Researcher: The target is ribonuclease P protein subunit p14 from Pelobates fuscus, possibly one domain of it, and the binder is an 84-residue minibinder. How does the starting design sit on it?
Target sequence: MREQSNVPEPSSYERVVMKNFSEYHYMKIQLVFQEERIQLNAAQFKLLIVTALKTLHGEVGASFPLDLLKYDEKTLCAILRISSSGLVKLWTALTLLGQYQSRECAVRVIQTSPFLLALAGNSRELDLG
Starting design: HHHEEEEEERIIEEFLEDIKKLEKALERLIEKRKKALKSSGGGNKKKKKKEIFLLSLREQNARRNLEELYEILEEMFEEYRRRQ

Predicted complex (target, then binder):
Amino acid sequence: MREQSNVPEPSSYERVVMKNFSEYHYMKIQLVFQEERIQLNAAQFKLLIVTALKTLHGEVGASFPLDLLKYDEKTLCAILRISSSGLVKLWTALTLLGQYQSRECAVRVIQTSPFLLALAGNSRELDLG
Amino acid sequence: HHHEEEEEERIIEEFLEDIKKLEKALERLIEKRKKALKSSGGGNKKKKKKEIFLLSLREQNARRNLEELYEILEEMFEEYRRRQ
Repeated sequence: MREQSNVPEPSSYERVVMKNFSEYHYMKIQLVFQEERIQLNAAQFKLLIVTALKTLHGEVGASFPLDLLKYDEKTLCAILRISSSGLVKLWTALTLLGQYQSRECAVRVIQTSPFLLALAGNSRELDLG
Repeated sequence: HHHEEEEEERIIEEFLEDIKKLEKALERLIEKRKKALKSSGGGNKKKKKKEIFLLSLREQNARRNLEELYEILEEMFEEYRRRQ
């Protein structure tokens, strides 16, 4: 019944999600190219990621709220925010991403967290890449 | 709550499918890295070294992602057992 009850018992998967509930997860990444001096502005960087999600997962991938919270054009380092339900899909898309505009690349996933401060509080990792 | 258990089973199956996809990707990345290492004495050494580095990053991502997924799956099975 509606939320009067203390005991709507969710499915096993939903219970695991609720134990670790956060509306969003944060991911610190760096895009690395085989060639040097490849530059992407913030819009291009976000489009690369959204395109990877859509290519791999179709419209489901395009439906996850995804935000680029911090981006450094010199190092290609970024902090992303995605809905918690989309974290695994995002990670899978980044894992499989190996080219951009016919240039070999890879994404280094530095850290994931349901808490933004865990990523930003270590300025050495952000600055030193 | 038999209907909820059937829905949970479908969710678990979808999760296992995602895991299998990543396991296959990891196997392919490992094979590509091994092949690149075997041919590392030829051609442009700097370009080849960078290629191996990129493959290693993708391999690391796949391993870490799978570890996270396995942990989630284990928690799902533990919760299922608690309800028995």

Modeller: Two long binder helices lie against the target, and helix 2 does most of the work. In its first half, the binder's L54 and L57 pack on strand residues including the target's V32 and A106, while K46 forms a salt bridge with the target's E36. Midway, the side chains of R58, N61 and R64 hydrogen-bond to target backbone, and R64, N65 and E68 pack on the target's W91. Farther along, L69 packs on V88, M76 on Y13, and E79 pairs with R15. Helix 1 adds less: E8 near S11 and S12, F15 on Y13, L22 on T92. All of this is modelled, and every verdict on binding here comes from computed interface scores, not from experiments.

Researcher: Take E75R first. The binder's E75 sits late in helix 2 and packs on the target's V16. What does reversing its charge do?

Modeller: The candidate ranks worse than the starting design, which stays the best design so far. R75 finds no steady contact on the target, and the E8 hydrogen bond and K46 salt bridge disappear too. Losing the packing on V16 probably contributes, though the distant losses blur the picture.

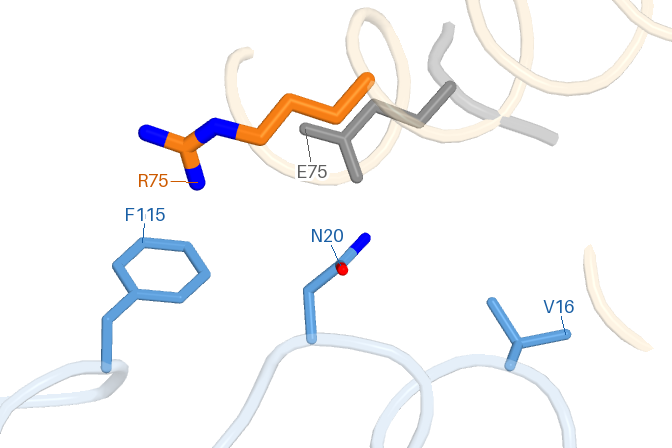
Close-up of E75R, with the old side chain in gray, the new one in orange and the target's V16, N20 and F115 in blue. Dashes in these pictures mark polar contacts in a single prediction; the description keeps to bonds found in a majority of the models.

Researcher: Next is R83K, near the end of helix 2. The binder's R83 lies close to the target's R15, positive beside positive. Does lysine change anything?

Modeller: By the score, the two are level, so R83 stays. K83 makes no steady contact, and the binder settles into a shifted pose in which F15 no longer packs on Y13. Lysine keeps the positive charge, which may be why so little changes in the ranking.

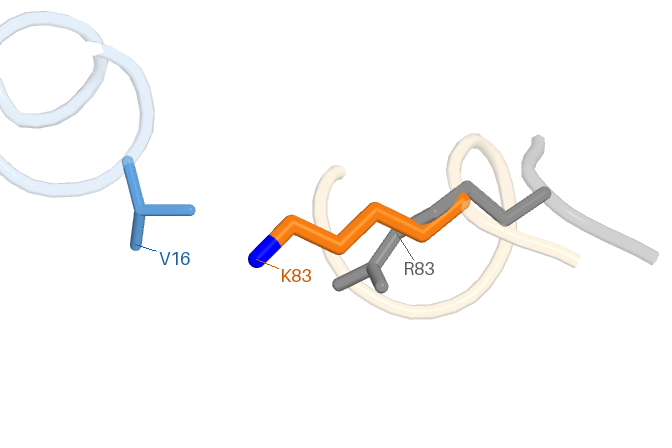
Close-up of R83K beside the target's V16, with the old binder laid onto the new pose.

Researcher: Now N65L, in the middle of helix 2. The binder's N65 packs on the target's W91 and hydrogen-bonds to T92. What happens when that polar side chain becomes a greasy one?

Modeller: The modelled interaction gets stronger, and N65L is carried forward in the best design so far. L65 packs on both W91 and T92, while the K46 salt bridge with E36 drops out. A likely reason is that a nonpolar side chain suits the broad aromatic face of W91 better than an amide does.

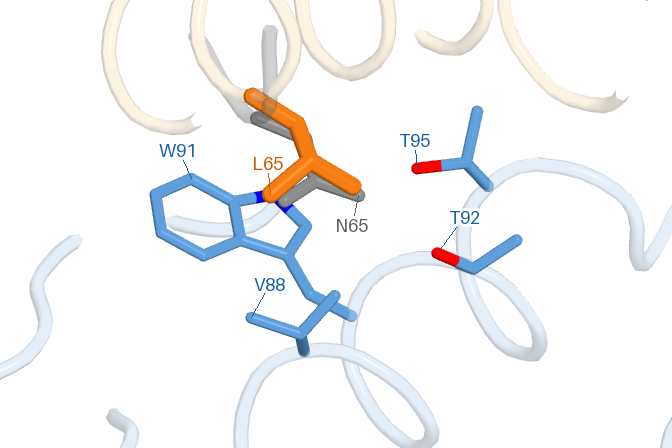
Close-up of N65L against the target's V88, W91, T92 and T95.

Researcher: What about R58G, two turns earlier? In the best design so far, the binder's R58 hydrogen-bonds to the backbone of the target's T95 and L96 and packs on G98 and A106.

Modeller: This one is predicted to weaken binding, so R58 is kept. G58 only grazes T95. Helix 1 picks up some contacts, D18 with V88 and K89 and A25 with L96, but they don't make up the difference. Glycine has no side chain to replace arginine's hydrogen bonds or packing, which plausibly explains the loss.

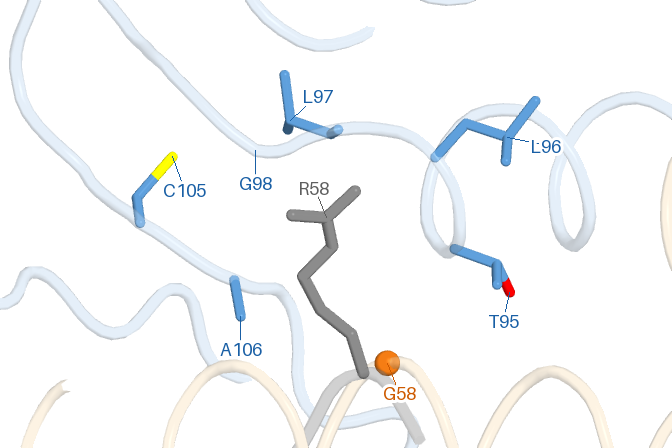
Close-up of R58G near the target's T95, L96, L97, G98, C105 and A106.

Researcher: Consider E79D, toward the end of helix 2. The binder's E79 packs on the target's R15 and forms a salt bridge with it. Does the shorter acid manage the same?

Modeller: The ranking hardly moves, and E79 remains. D79 still pairs with R15 and now packs on S12. The charge is the same, so the near-tie is unsurprising.

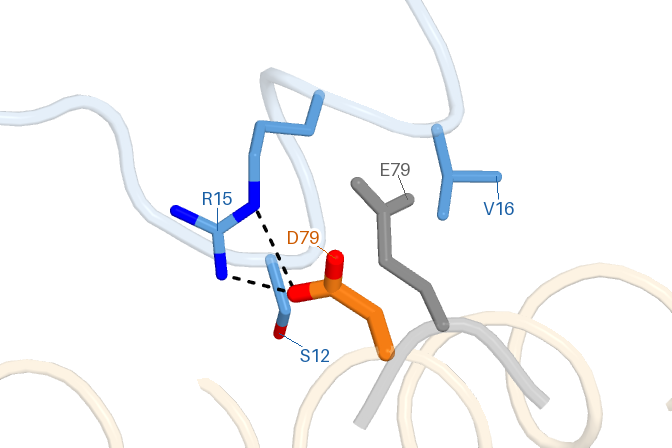
Close-up of E79D beside the target's S12, R15 and V16.

Researcher: Then E8M, at the start of helix 1. The binder's E8 packs on the target's S11 and S12, hydrogen-bonds to S12 and forms a salt bridge with R15. Methionine can't keep those polar links.

Modeller: Even so, the score finds no real difference, and the best design so far still has E8. M8 has no steady contact, and both F15 and I72 lose their packing on Y13. The contacts don't explain why losing so much costs so little; perhaps these polar links at the edge count for little in the prediction.

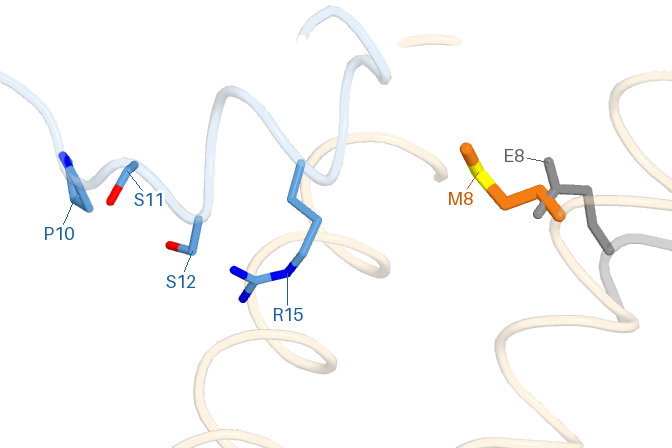
Close-up of E8M near the target's P10, S11, S12 and R15.

Researcher: Back to position 65 with L65S. The binder's L65 now packs on the target's W91 and T92. Could a small hydroxyl do as well?

Modeller: L65S is inferior by the score, so leucine stays. S65 does hydrogen-bond to W91 and T95 and still packs on W91, but R58 loses its hydrogen bonds to the backbone of T95 and L96. Serine offers far less nonpolar surface to W91, which fits the benefit seen when leucine replaced asparagine.

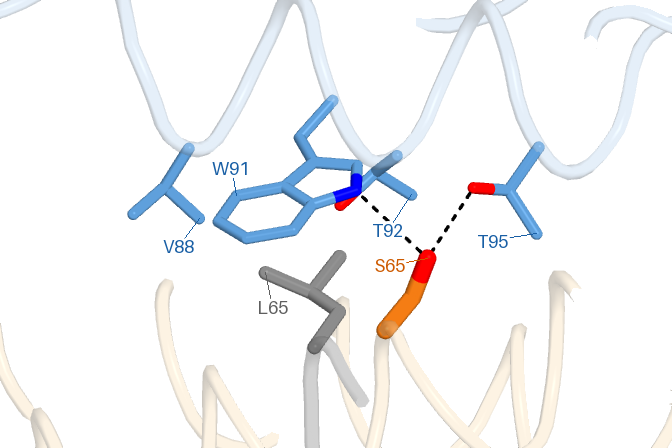
Close-up of L65S against the target's V88, W91, T92 and T95.

Researcher: L57I is subtler. The binder's L57 packs on the target's V32, A106 and R108, over the strands. Does the branched isomer matter?

Modeller: Barely, if at all: the candidate comes out level, and L57 is retained. I57 packs on the same three residues. Two side chains of equal size and similar greasiness seem interchangeable here.

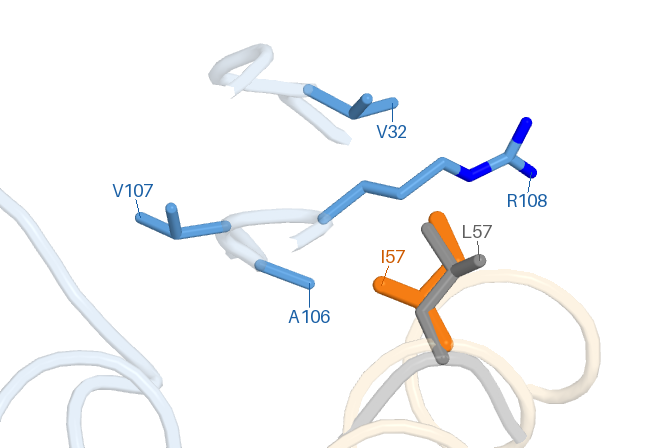
Close-up of L57I over the target's V32, A106, V107 and R108.

Researcher: L69W makes a bigger change. The binder's L69, one turn after L65, packs on the target's V88. Does a large aromatic gain more from that spot?

Modeller: It shows a predicted loss, and L69 stays in place. W69 still packs on V88 but adds no other target residue, and E79 loses its salt bridge with R15. The extra bulk may simply fit poorly.

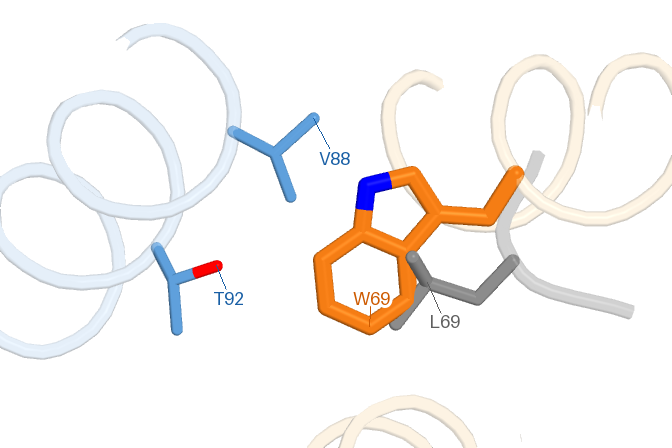
Close-up of L69W beside the target's V88 and T92.

Researcher: Try E79R, then. It puts a positive charge where the binder's E79 pairs with the target's R15.

Modeller: The score again sees a tie, and E79 is left alone. R79 packs on V16 instead of pairing with R15. E8 loses its contacts with S11 and S12, while D18 gains V88 and A25 gains L96. With D79 also neutral, the prediction seems not to depend much on this salt bridge.

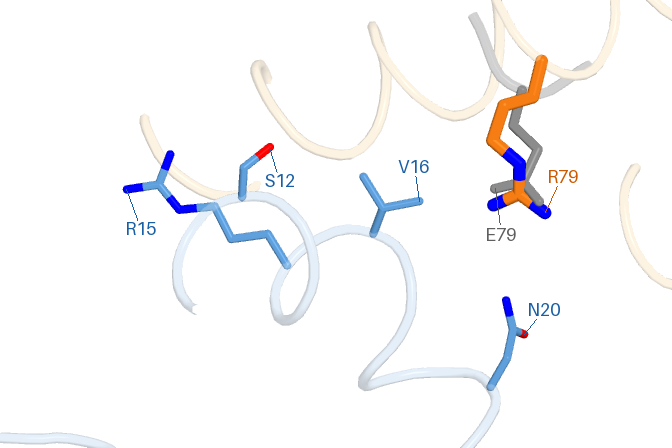
Close-up of E79R near the target's S12, R15, V16 and N20.

Researcher: I30L is in the later part of helix 1, where the binder's I30 has no steady contact with the target. Does the swap register?

Modeller: Not in any meaningful way; the best design so far keeps I30. L30 doesn't reach the target either, and the few contacts that change elsewhere are minor. A similar side chain away from the interface would be expected to matter little.

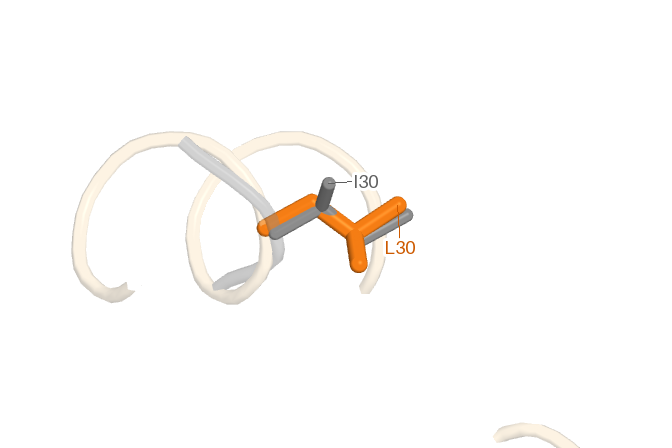
Close-up of I30L, with no target residue near enough to be drawn.

Researcher: Its neighbour changes in L29F. The binder's L29 has no steady target contact either. What does an aromatic ring do there?

Modeller: The candidate ranks better, so L29F joins N65L in the best design so far. F29 itself only brushes T95 and L96. Elsewhere, D18 packs on K89 and L22 on T95, while E8 loses S11 and R58 loses G98. The larger ring may reach a little closer to the target, but the contacts don't fully account for the gain.

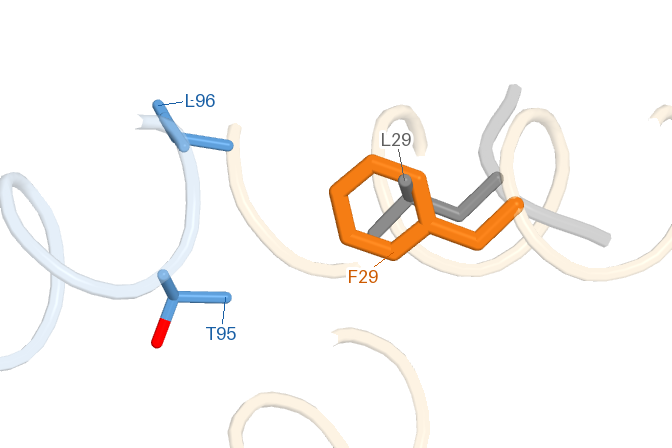
Close-up of L29F near the target's T95 and L96.

Researcher: Now D18F, in the middle of helix 1. The binder's D18 packs on the target's K89 and forms a salt bridge with it. Phenylalanine gives up that charge.

Modeller: Binding is predicted to strengthen, and D18F is carried forward as well. F18 packs on H57, V88 and K89, in a shifted pose where E14 takes over the salt bridge with K89 and F15 moves from Y13 to V88. A large nonpolar ring probably gains more from V88 and its surroundings than the acid did, though the shift makes it hard to credit that contact alone.

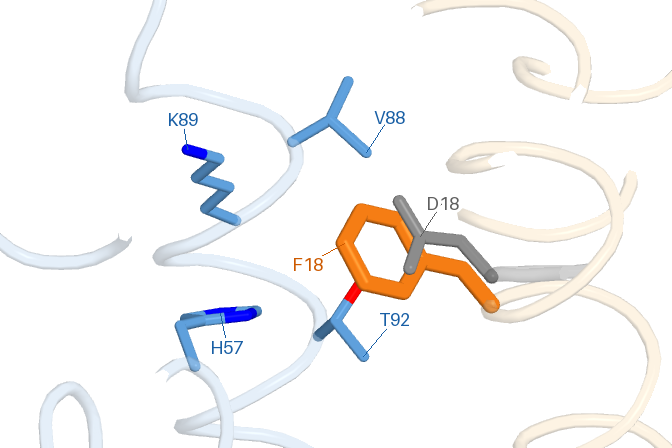
Close-up of D18F against the target's H57, V88, K89 and T92.

Researcher: F53Y adds one hydroxyl on helix 2. The binder's F53 only skims the target's V32 and R108. Is there any effect?

Modeller: Nothing the score can separate, so F53 remains. Y53 skims V32 alone. F15 regains Y13 and E75 regains V16, but K47 loses its packing on Q34. A marginal contact leaves little for the hydroxyl to change.

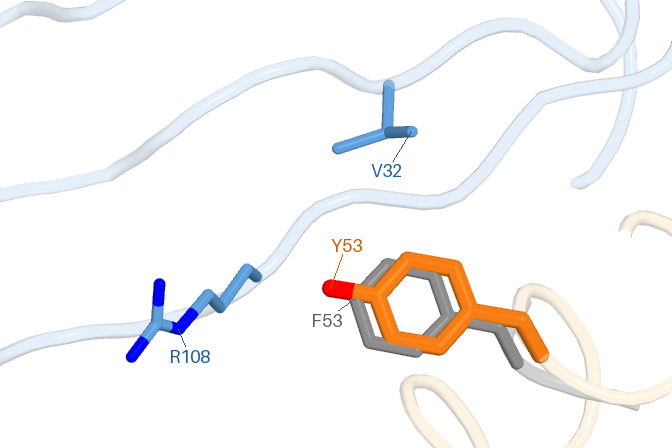
Close-up of F53Y near the target's V32 and R108.

Researcher: And K50R, close by? The binder's K50 packs on the target's Q34, and arginine could offer more hydrogen bonds.

Modeller: It does offer them, yet the ranking is essentially unchanged and K50 stays. R50 hydrogen-bonds to the backbone of F33 and Q34 and forms a salt bridge with E36. K47 loses its packing on Q34, which may offset part of that.

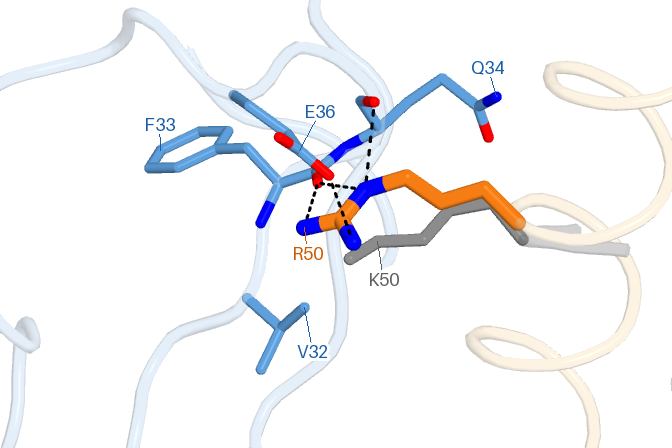
Close-up of K50R near the target's V32, F33, Q34 and E36.

Researcher: Consider E14A, one turn before F18. The binder's E14 holds the salt bridge with the target's K89.

Modeller: The modelled interaction gets weaker, and E14 is kept. A14 has no steady contact, and the pose shifts: F15 returns to Y13, and F18 no longer packs on K89. Alanine can't pair with a lysine, so the lost charge likely matters, although the shift contributes an unknown share.

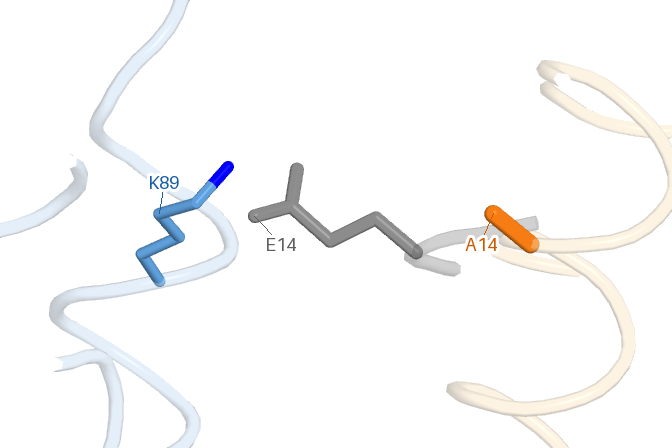
Close-up of E14A beside the target's K89.

Researcher: Which design finishes as the overall best, and how far is it from the start?

Modeller: The one carrying N65L/L29F/D18F. It ranks far better than the starting design, a large predicted gain with a confidently modelled interface.
Final design: HHHEEEEEERIIEEFLEFIKKLEKALERFIEKRKKALKSSGGGNKKKKKKEIFLLSLREQNARRLLEELYEILEEMFEEYRRRQ

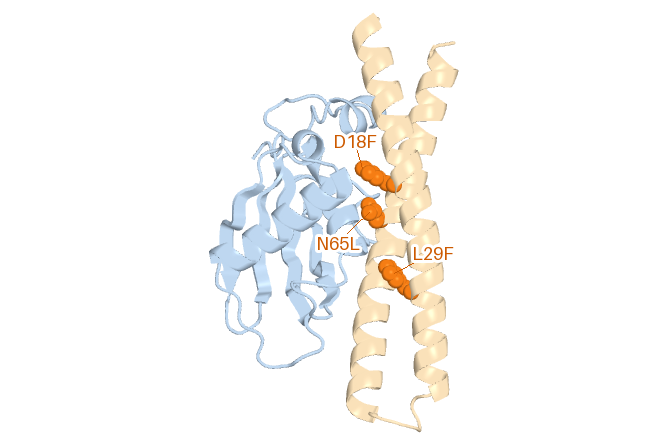
The whole final complex, with the target in pale blue, the binder in pale orange and the side chains that differ from the start as orange spheres.

Researcher: So what does this target want from a binder?

Modeller: The predictions favor nonpolar side chains along the target's helical surface. Position 65 wants leucine over W91 and T92; asparagine and serine both fall short of it. Position 69 suits leucine on V88, not tryptophan. Position 18 favors phenylalanine by H57, V88 and K89, with an acid at 14 to pair with K89, though pose shifts leave some doubt about both. Phenylalanine at 29 helps for reasons that remain unclear.

Over the strands, position 57 takes leucine or isoleucine, and L54 covers the neighbouring surface, though no change there is tested. Position 58 needs a side chain that can reach the backbone of T95 and L96, as arginine does; glycine is one to avoid. Arginine at 75 also scored poorly, at least in the starting design. Positions 8, 50, 79 and 83 look tolerant, so adding or removing a polar link at the edge isn't a dependable route to a better prediction.